# Reading mutations in a nanobody against TnpV

Target, the TnpV protein from Christensenella: MIELNYLEEADGTMKPLLEVKETILPLTKYGLMRKKFLKEQMSAVYLSLQVTDSLYEHCREVETRAQDMKERVKKDLRALSKPPETEDFMEMVAYQNGIDHQAEEMVLKEIVYSKEIPTITMKKE

Starting binder, a nanobody: EVQLVESGGGLVQAGESLRLSCAASGSTFNPVFTGWYRQPPGKQREGVAAIFSSGKKEYAESVKGRFAISKANAKNTVYLQMNSLRPEDTAVYYCKVSSDGGEYWGQGTQVTVSS

Co-folded model of the target and the binder:
């Protein structure tokens, strides 16, 4: 029986609860984007990861790194551009969305769409 | 491992200029953020200026037009040119790098601007 329980992190990353059986977590946004990028732009690498049964692990690793980096970049951006001193909900939402968008652009460029060739460990049965 | 070393701080008069340097050493790395923070006396650390991996430069509003950040990639060094210094610019200035592997801070260099 496969049983899935998740903890959603503040950055949208999903993690299984320790009490559940070992399960395969679905990839989230950045992991799916990485998979698509490899398939469309780095097809030789995509194939190599598929035949070594490493594609999921790679995309999961990339999405985790991307979320971690995004949070670091958001902190840096907020330190340079302080949030408005306001109780206006819409003005604060616009600020946070701007920070999120800028951070996302950077992690997409540097991590999700990186053309660095991953190290592949081949597993044979 | 990345090590960051700041230099160029000191005591200056209001209206004068200083140039801070931050030299990076250690393993090859590709930072997403390279820049400067400062901590004024008795206040929280705040961002000052940054160069992002895109080449885009960002400045805190309080320093726009007076400070300029630049990077010498061949020397793994980032610079902060501080012109028209004011007493409120007095702070410990820290170099910071944010990368895939984490964040790294320099030791800080004191800048004191007397009136």
């Amino acid at each position: 029986m496969i049983e899935l329980n998740y903890l959603e992190e503040a950055d949208g990353t999903m993690k299984p609860l320790l009490e559940v059986k070992e399960t395969i977590l679905p990839l989230t946004k950045y992991g799916l984007m990485r998979k698509k990028f490899l398939k469309e732009q780095m097809s030789a690498v995509y194939l190599s990861l598929q035949v070594t049964d490493s594609l999921y692990e790679h995309c999961r690793e990339v999405e985790t790194r991307a979320q971690d980096m995004k949070e670091r970049v958001k902190k840096d951006l907020r330190a340079l551009s302080k949030p408005p001193e306001t109780e206006d909900f819409m003005e604060m939402v616009a600020y946070q969305n701007g920070i999120d968008h800028q951070a996302e652009e950077m992690v997409l460029k540097e991590i999700v769409y990186s053309k660095e060739i991953p190290t592949i460990t081949m597993k044979k049965e | 491992e990345v090590q960051l070393v700041e230099s160029g701080g000191g005591l200056v008069q209001a209206g004068e200029s200083l140039r801070l340097s931050c030299a990076a050493s250690g393993s090859t790395f590709n930072p997403v953020f390279t820049g400067w923070y400062r901590q004024p006396p008795g206040k929280q650390r705040e961002g000052v200026a940054a160069i992002f991996s895109s080449g885009k430069k960002e400045y805190a509003e309080s320093v726009k037009g007076r400070f300029a950040i630049s990077k010498a990639n061949a020397k793994n060094t980032v610079y902060l040119q501080m012109n028209s210094l004011r007493p409120e610019d007095t702070a410990v200035y820290y170099c910071k790098v944010s990368s895939d592997g984490g964040e790294y801070w320099g030791q800080g260099t004191q800048v004191t601007v007397s009136s």

The site is a helical surface where target M69, V73, L77, L80, M106 and I111 form greasy patches among charged R65, R72, D76 and E110. All three binder CDR loops touch it, as do framework residues Y37 and G47. Numbering is sequential along each chain, rather than by an antibody scheme.

Every structure and outcome here is computed, and none is confirmed by experiment. Each mutant is compared with the parent, the best design so far.

## 1. F33K, K56T, S99D

Which direction does binding move with these mutations?

Prediction: Sharply downward. The model cannot place this mutant reliably, so its contacts are unknown. In the parent, CDR1's F33 rests on target D76, CDR2's K56 grazes target Q102, and CDR3's S99 hydrogen-bonds through its backbone to target R72. Burying lysine at 33 may be costly, even near an aspartate.

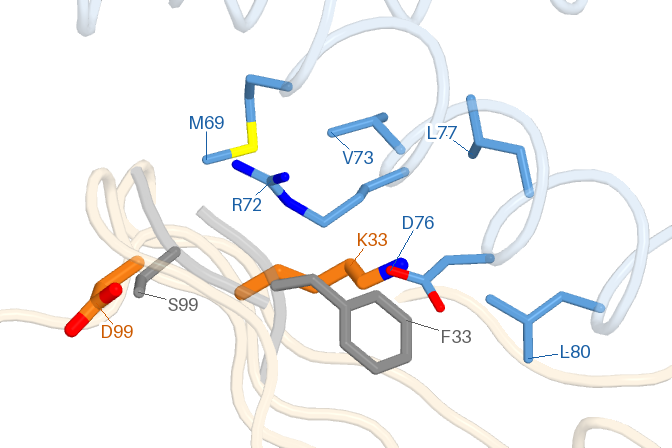
S99D and F33K overlaid on the parent's pose near target R72 and D76, with old side chains gray, new ones orange and target residues blue. Each close-up shows one of several predicted models, with close polar atoms joined by dashes; the description keeps to bonds found in a majority of the models.

## 2. N30R, F33M, D100T

Would ordering this mutant give me a better binder?

Prediction: Yes, and it becomes the parent. In CDR1, N30 only brushes target E116, whereas R30 forms salt bridges with target E110 and E116. M33 still covers target D76. In CDR3, T100 trades a salt bridge with target R65 for packing on M69. A positive charge beside two glutamates plausibly helps, though the mutations share the credit.

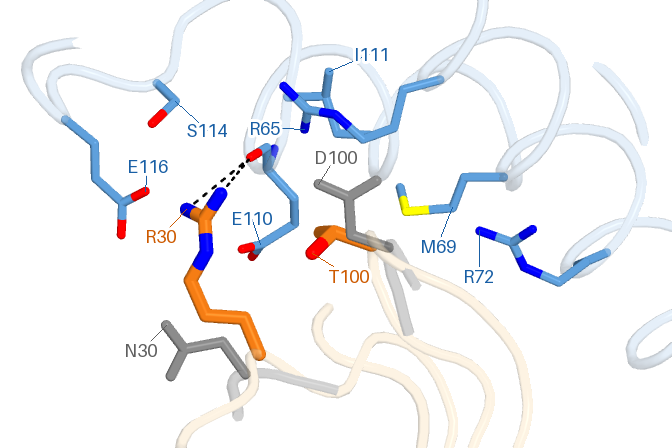
D100T and N30R near target R65, M69, E110 and E116.

## 3. S98E, G101D

Is binding worse or better with this CDR3 pair?

Prediction: Better, so both carry forward. S98 hydrogen-bonds to target D76, while the longer E98 forms a salt bridge with target R72. That attraction seems to outweigh sitting near D76's like charge. Binder position 101 scarcely touches R72 before or after.

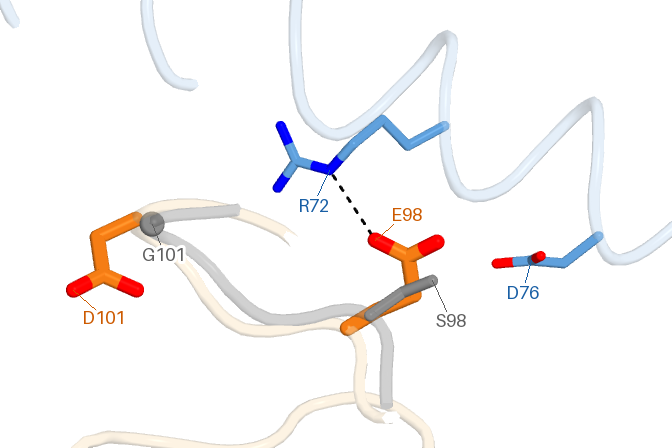
S98E and G101D beside target R72 and D76.

## 4. S99N, D101I, G102A

What do these CDR3 mutations mean for binding?

Prediction: Enhanced binding, giving a new parent. Their own contacts explain little: N99 keeps the backbone hydrogen bond to target R72, and I101 and A102 only skim the surface. CDR2's F52 gains packing on target D76 and L80, so the benefit may be indirect.

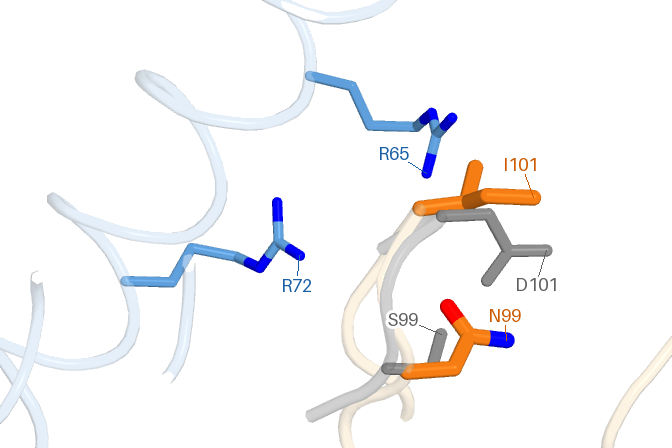
S99N and D101I near target R65 and R72.

## 5. I101D, A102G, E103S

Is the effect on affinity positive, negative or null?

Prediction: Negative, so the parent stays. In CDR3, S103 replaces packing on target R72 with a hydrogen bond, D101 loses touch with the target, and G102 stays marginal. Binder F52 leaves target D76 and L80. Undoing two of the previous mutations may let the loop settle less favorably.

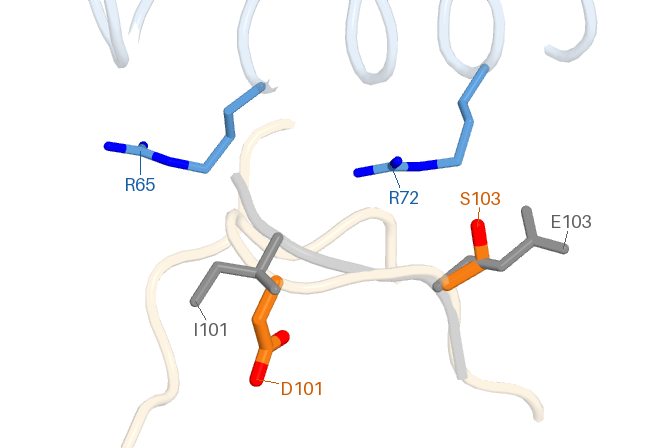
E103S and I101D near target R65 and R72.

## 6. R30L, F52D

Which way does binding move with this pair?

Prediction: Steeply downward, with no dependable pose. Leucine cannot make R30's salt bridge to target E116. Aspartate puts a charge where F52 packs against target L77, L80 and M106, next to acidic D76. Either could be responsible.

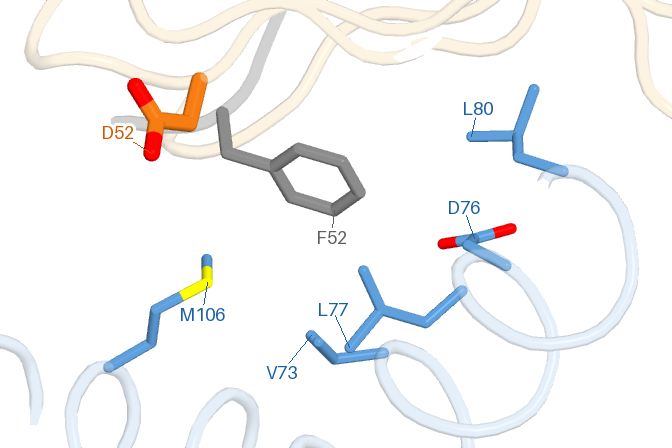
F52D overlaid on the parent's pose among target V73, D76, L77, L80 and M106.

## 7. M33F, F52H, I101A

Would this combination be a better binder to order?

Prediction: No, a much worse one. F33 adds packing on target M106, and A101 stays peripheral, but H52 keeps only M106 of F52's partners. Histidine is probably too polar to cover this greasy patch well.

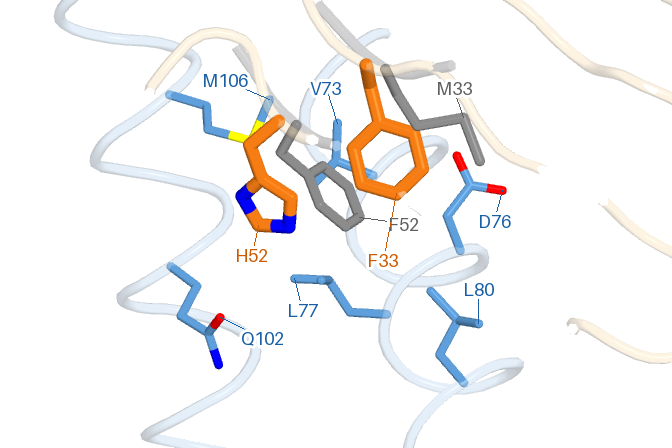
F52H and M33F near target D76, L77, L80 and M106.

## 8. N99D, T100R

Does binding get worse or better with these mutations?

Prediction: Worse. R100 reaches target E116 for a salt bridge but gives up T100's hydrogen bond to target R65 and packing on M69. D99 loses the backbone bond to target R72. The new charge pair apparently does not repay those losses.

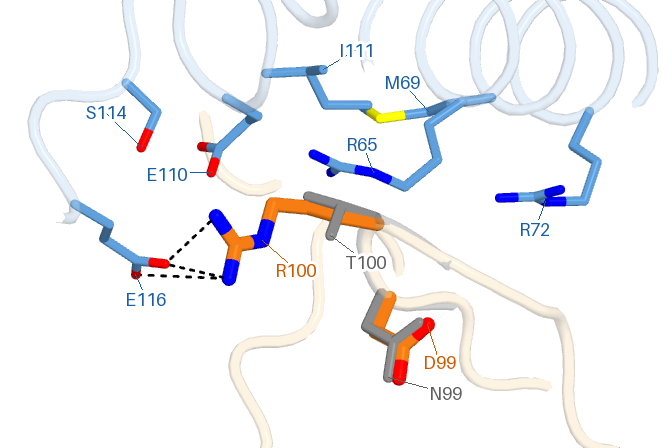
T100R and N99D near target R65, M69, R72 and E116.

## 9. S54N, E58N, E103S

What is the binding consequence of this trio?

Prediction: Enhanced binding, and this mutant becomes the parent. In CDR2, N54 packs on target M106 where serine has no lasting contact, and N58 exchanges packing on target L80 for a hydrogen bond to Q102. Binder G47 regains a backbone bond to target A79. S103 loosens contact with target R72 and also appears in mutant 5, making the CDR2 amides the likelier contributors.

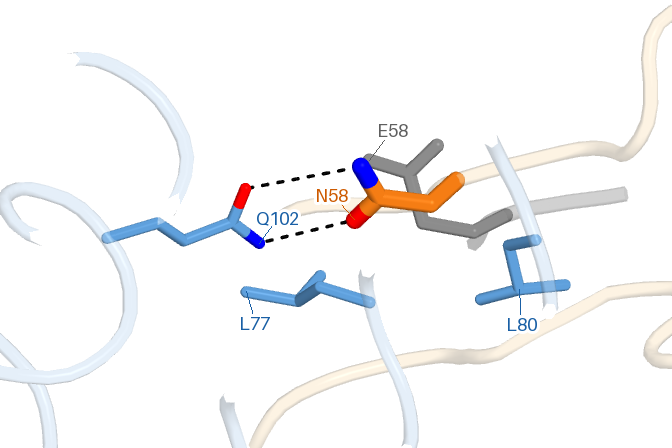
E58N near target L77, L80 and Q102.

## 10. A50T, S53Y

Is this CDR2 pair positive, negative or null for affinity?

Prediction: Strongly negative. T50 packs on target L80, which alanine hardly reaches. Y53 lies against target M106 and K109 but forfeits S53's hydrogen bond to target E110. Binder G47, N58 and T100 also lose hydrogen bonds, suggesting that the added bulk shifts the nanobody.

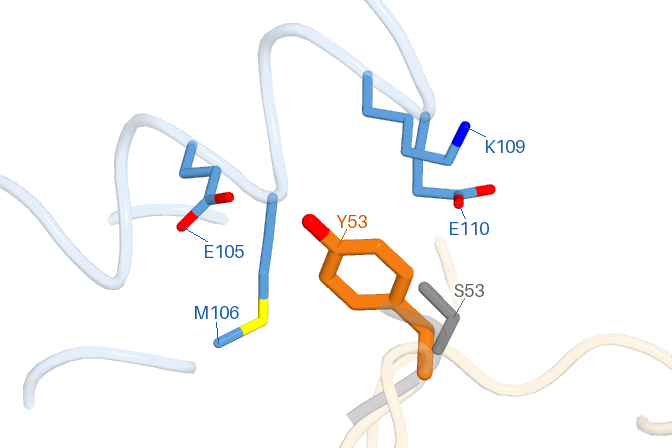
S53Y near target M106, K109 and E110.

## 11. S53T, S103R

In which direction do these mutations move binding?

Prediction: Far downward. T53 retains a hydroxyl, yet packs on target M106 instead of bonding to E110. R103, like serine, only grazes target R72. Even an extra methyl may crowd position 53, although arginine's charge near R72 could also hurt.

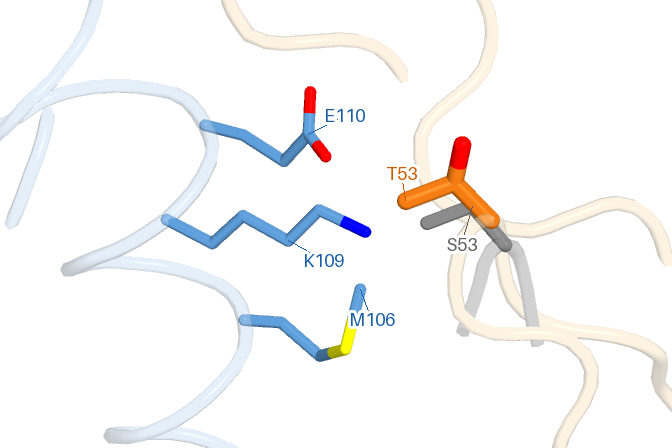
S53T near target M106, K109 and E110.

## 12. S53E, K56S, E98D

Would I get a better binder by ordering this mutant?

Prediction: No, a far worse one. E53 forms a salt bridge with target K109, but sets a like charge beside E110, serine's hydrogen-bond partner. S56 loses packing on target Q102. D98 keeps the bridge to target R72 but stops packing on D76. Repulsion at 53 is a plausible contributor.

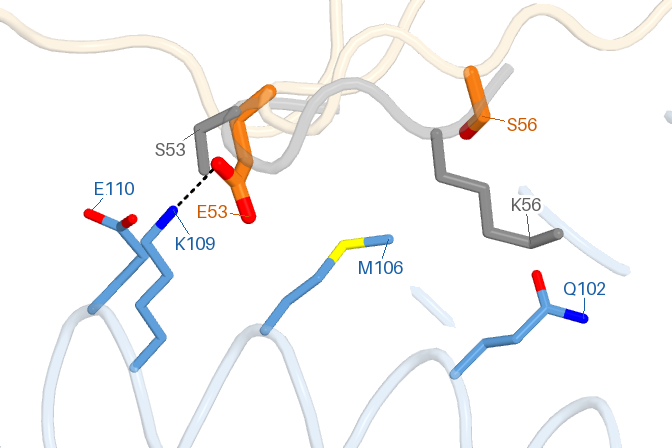
S53E and K56S near target Q102, K109 and E110.

## 13. V32E, F52W, I101L

Is binding worse or better with these three?

Prediction: Much worse. In CDR1, E32 gains a salt bridge to target R72 but abandons valine's packing on target M69, M106 and E110. W52 keeps phenylalanine's partners and adds target D76, while L101 drifts away. Binder Y37 and G47 lose their hydrogen bonds, perhaps because the larger ring displaces the framework.

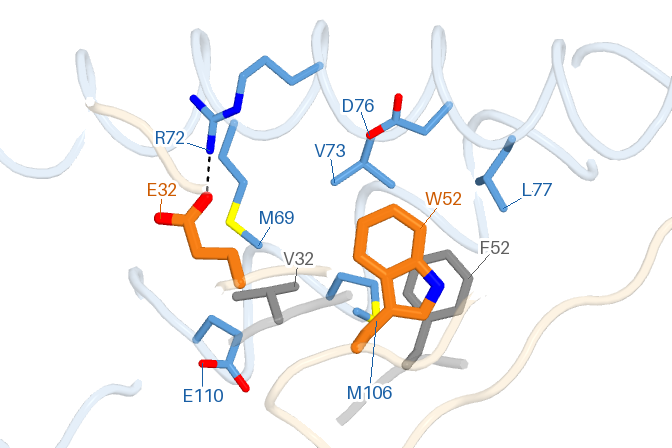
F52W and V32E among target M69, R72, V73, L77 and M106.

## 14. A50W, F52L

How does this CDR2 pair affect binding?

Prediction: It reduces binding. W50 newly packs on target D76 and L80, but L52 loses target V73 and L77, holding only M106. Binder K56 and N58 both release target Q102. Moving the aromatic bulk to position 50 seems an inadequate substitute for F52.

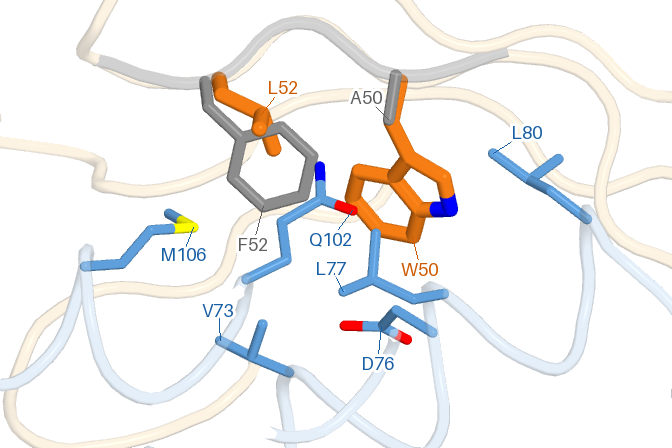
F52L and A50W near target V73, D76, L77, L80 and M106.

## 15. M33K, N58F, T100D

Is this trio's effect on affinity positive, negative or null?

Prediction: Strongly negative, and the pose is uncertain. F58 cannot make asparagine's hydrogen bond to target Q102, and D100 returns charge to a spot beside target M69 and I111. The starting design docks with D100, whereas K33 recurs from mutant 1, making lysine a likelier suspect.

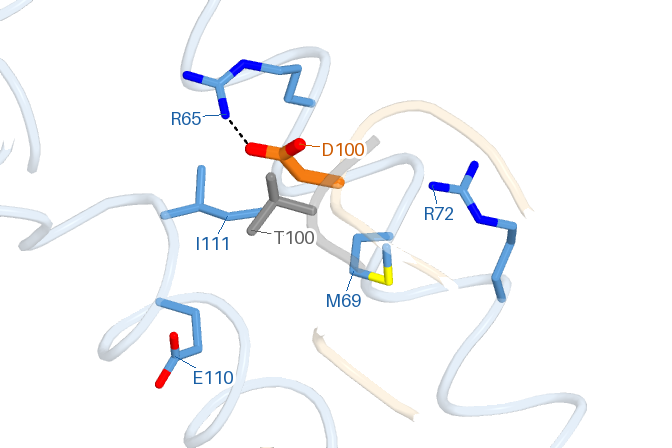
T100D near target R65, M69, E110 and I111.

## 16. M33N, F52E, T100E

Where does binding go with these mutations?

Prediction: Sharply downward, with no trustworthy pose. In the parent, M33 packs on target D76, F52 on target V73, L77 and M106, and T100 on target M69, E110 and I111. Making all three more polar probably removes too much greasy contact.

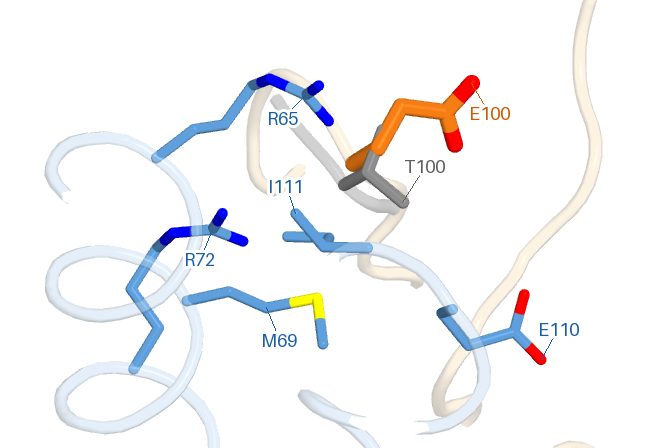
T100E overlaid on the parent's pose near target R65, M69, E110 and I111.

## 17. V32Y, K56S, A102E

Would ordering this combination improve on the parent?

Prediction: No, it gives a worse binder. Y32 gains target V73 and a hydrogen bond to R72 but loses M106. S56 weakens contact with target Q102. E102 swaps a backbone bond to target R72 for a salt bridge with K123. Binder M33 and F52 also lose packing, so tyrosine may crowd its neighbors.

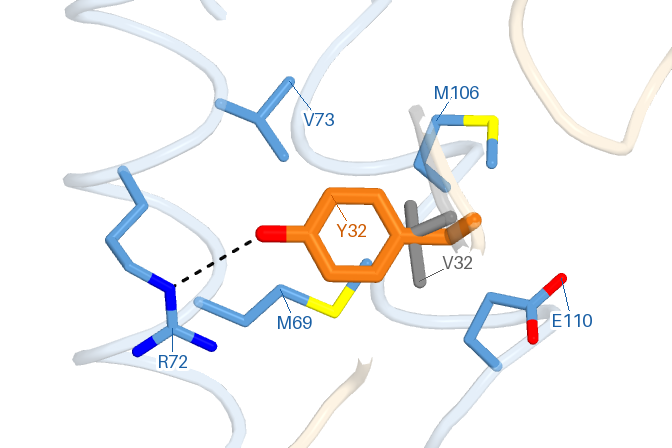
V32Y among target M69, R72, V73, M106 and E110.

## 18. N99D, S103Y

Does this CDR3 pair make binding worse or better?

Prediction: Neither; it is about unchanged, and the parent stays. D99 keeps the backbone bond to target R72, and Y103 packs on that arginine more than serine does. Binder T100 loses its hydrogen bond to target R65, possibly offsetting the gain.

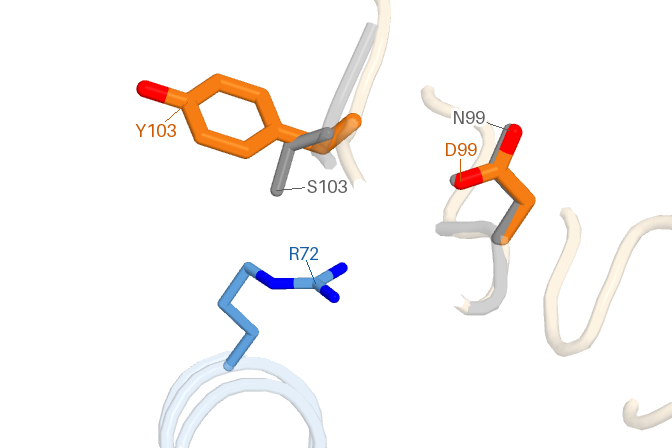
N99D and S103Y beside target R72.

## What this target wants

Mutant 9 is the overall best, with a confidently modelled interface and far better predicted binding than the start. It carries N30R, F33M, S54N, E58N, S98E, S99N, D100T, G101I, G102A and E103S.

Final sequence: EVQLVESGGGLVQAGESLRLSCAASGSTFRPVMTGWYRQPPGKQREGVAAIFSNGKKNYAESVKGRFAISKANAKNTVYLQMNSLRPEDTAVYYCKVENTIASYWGQGTQVTVSS

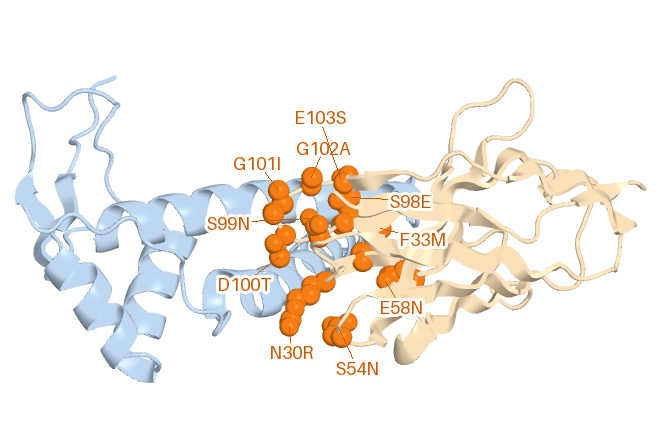
The final complex, with the target pale blue, the binder pale orange and side chains that differ from the start as orange spheres.

No mutation is tested alone, so preferences at individual positions are inferences.

The predictions favor a hydrophobic center: binder V32 against target M69 and M106, M33 over target D76, and F52 across target V73, L77 and M106. Binder T100 combines packing on target M69 and I111 with a hydrogen bond to R65.

Around that center, they favor matched polar partners: binder R30 with target E116, E98 with target R72, small S53 with target E110, and N58 with target Q102. Binder N54 and K56 add packing on target M106 and Q102. Binder Y37 and K96 hold target D76, while G47 bonds to the backbone of target A79. Binder positions 99 and 103 appear more forgiving.

The predictions argue against charge at binder positions 32, 33 and 52, replacing F52 even with another ring, and enlarging S53. A new salt bridge seems a poor trade when it costs established packing or hydrogen bonds.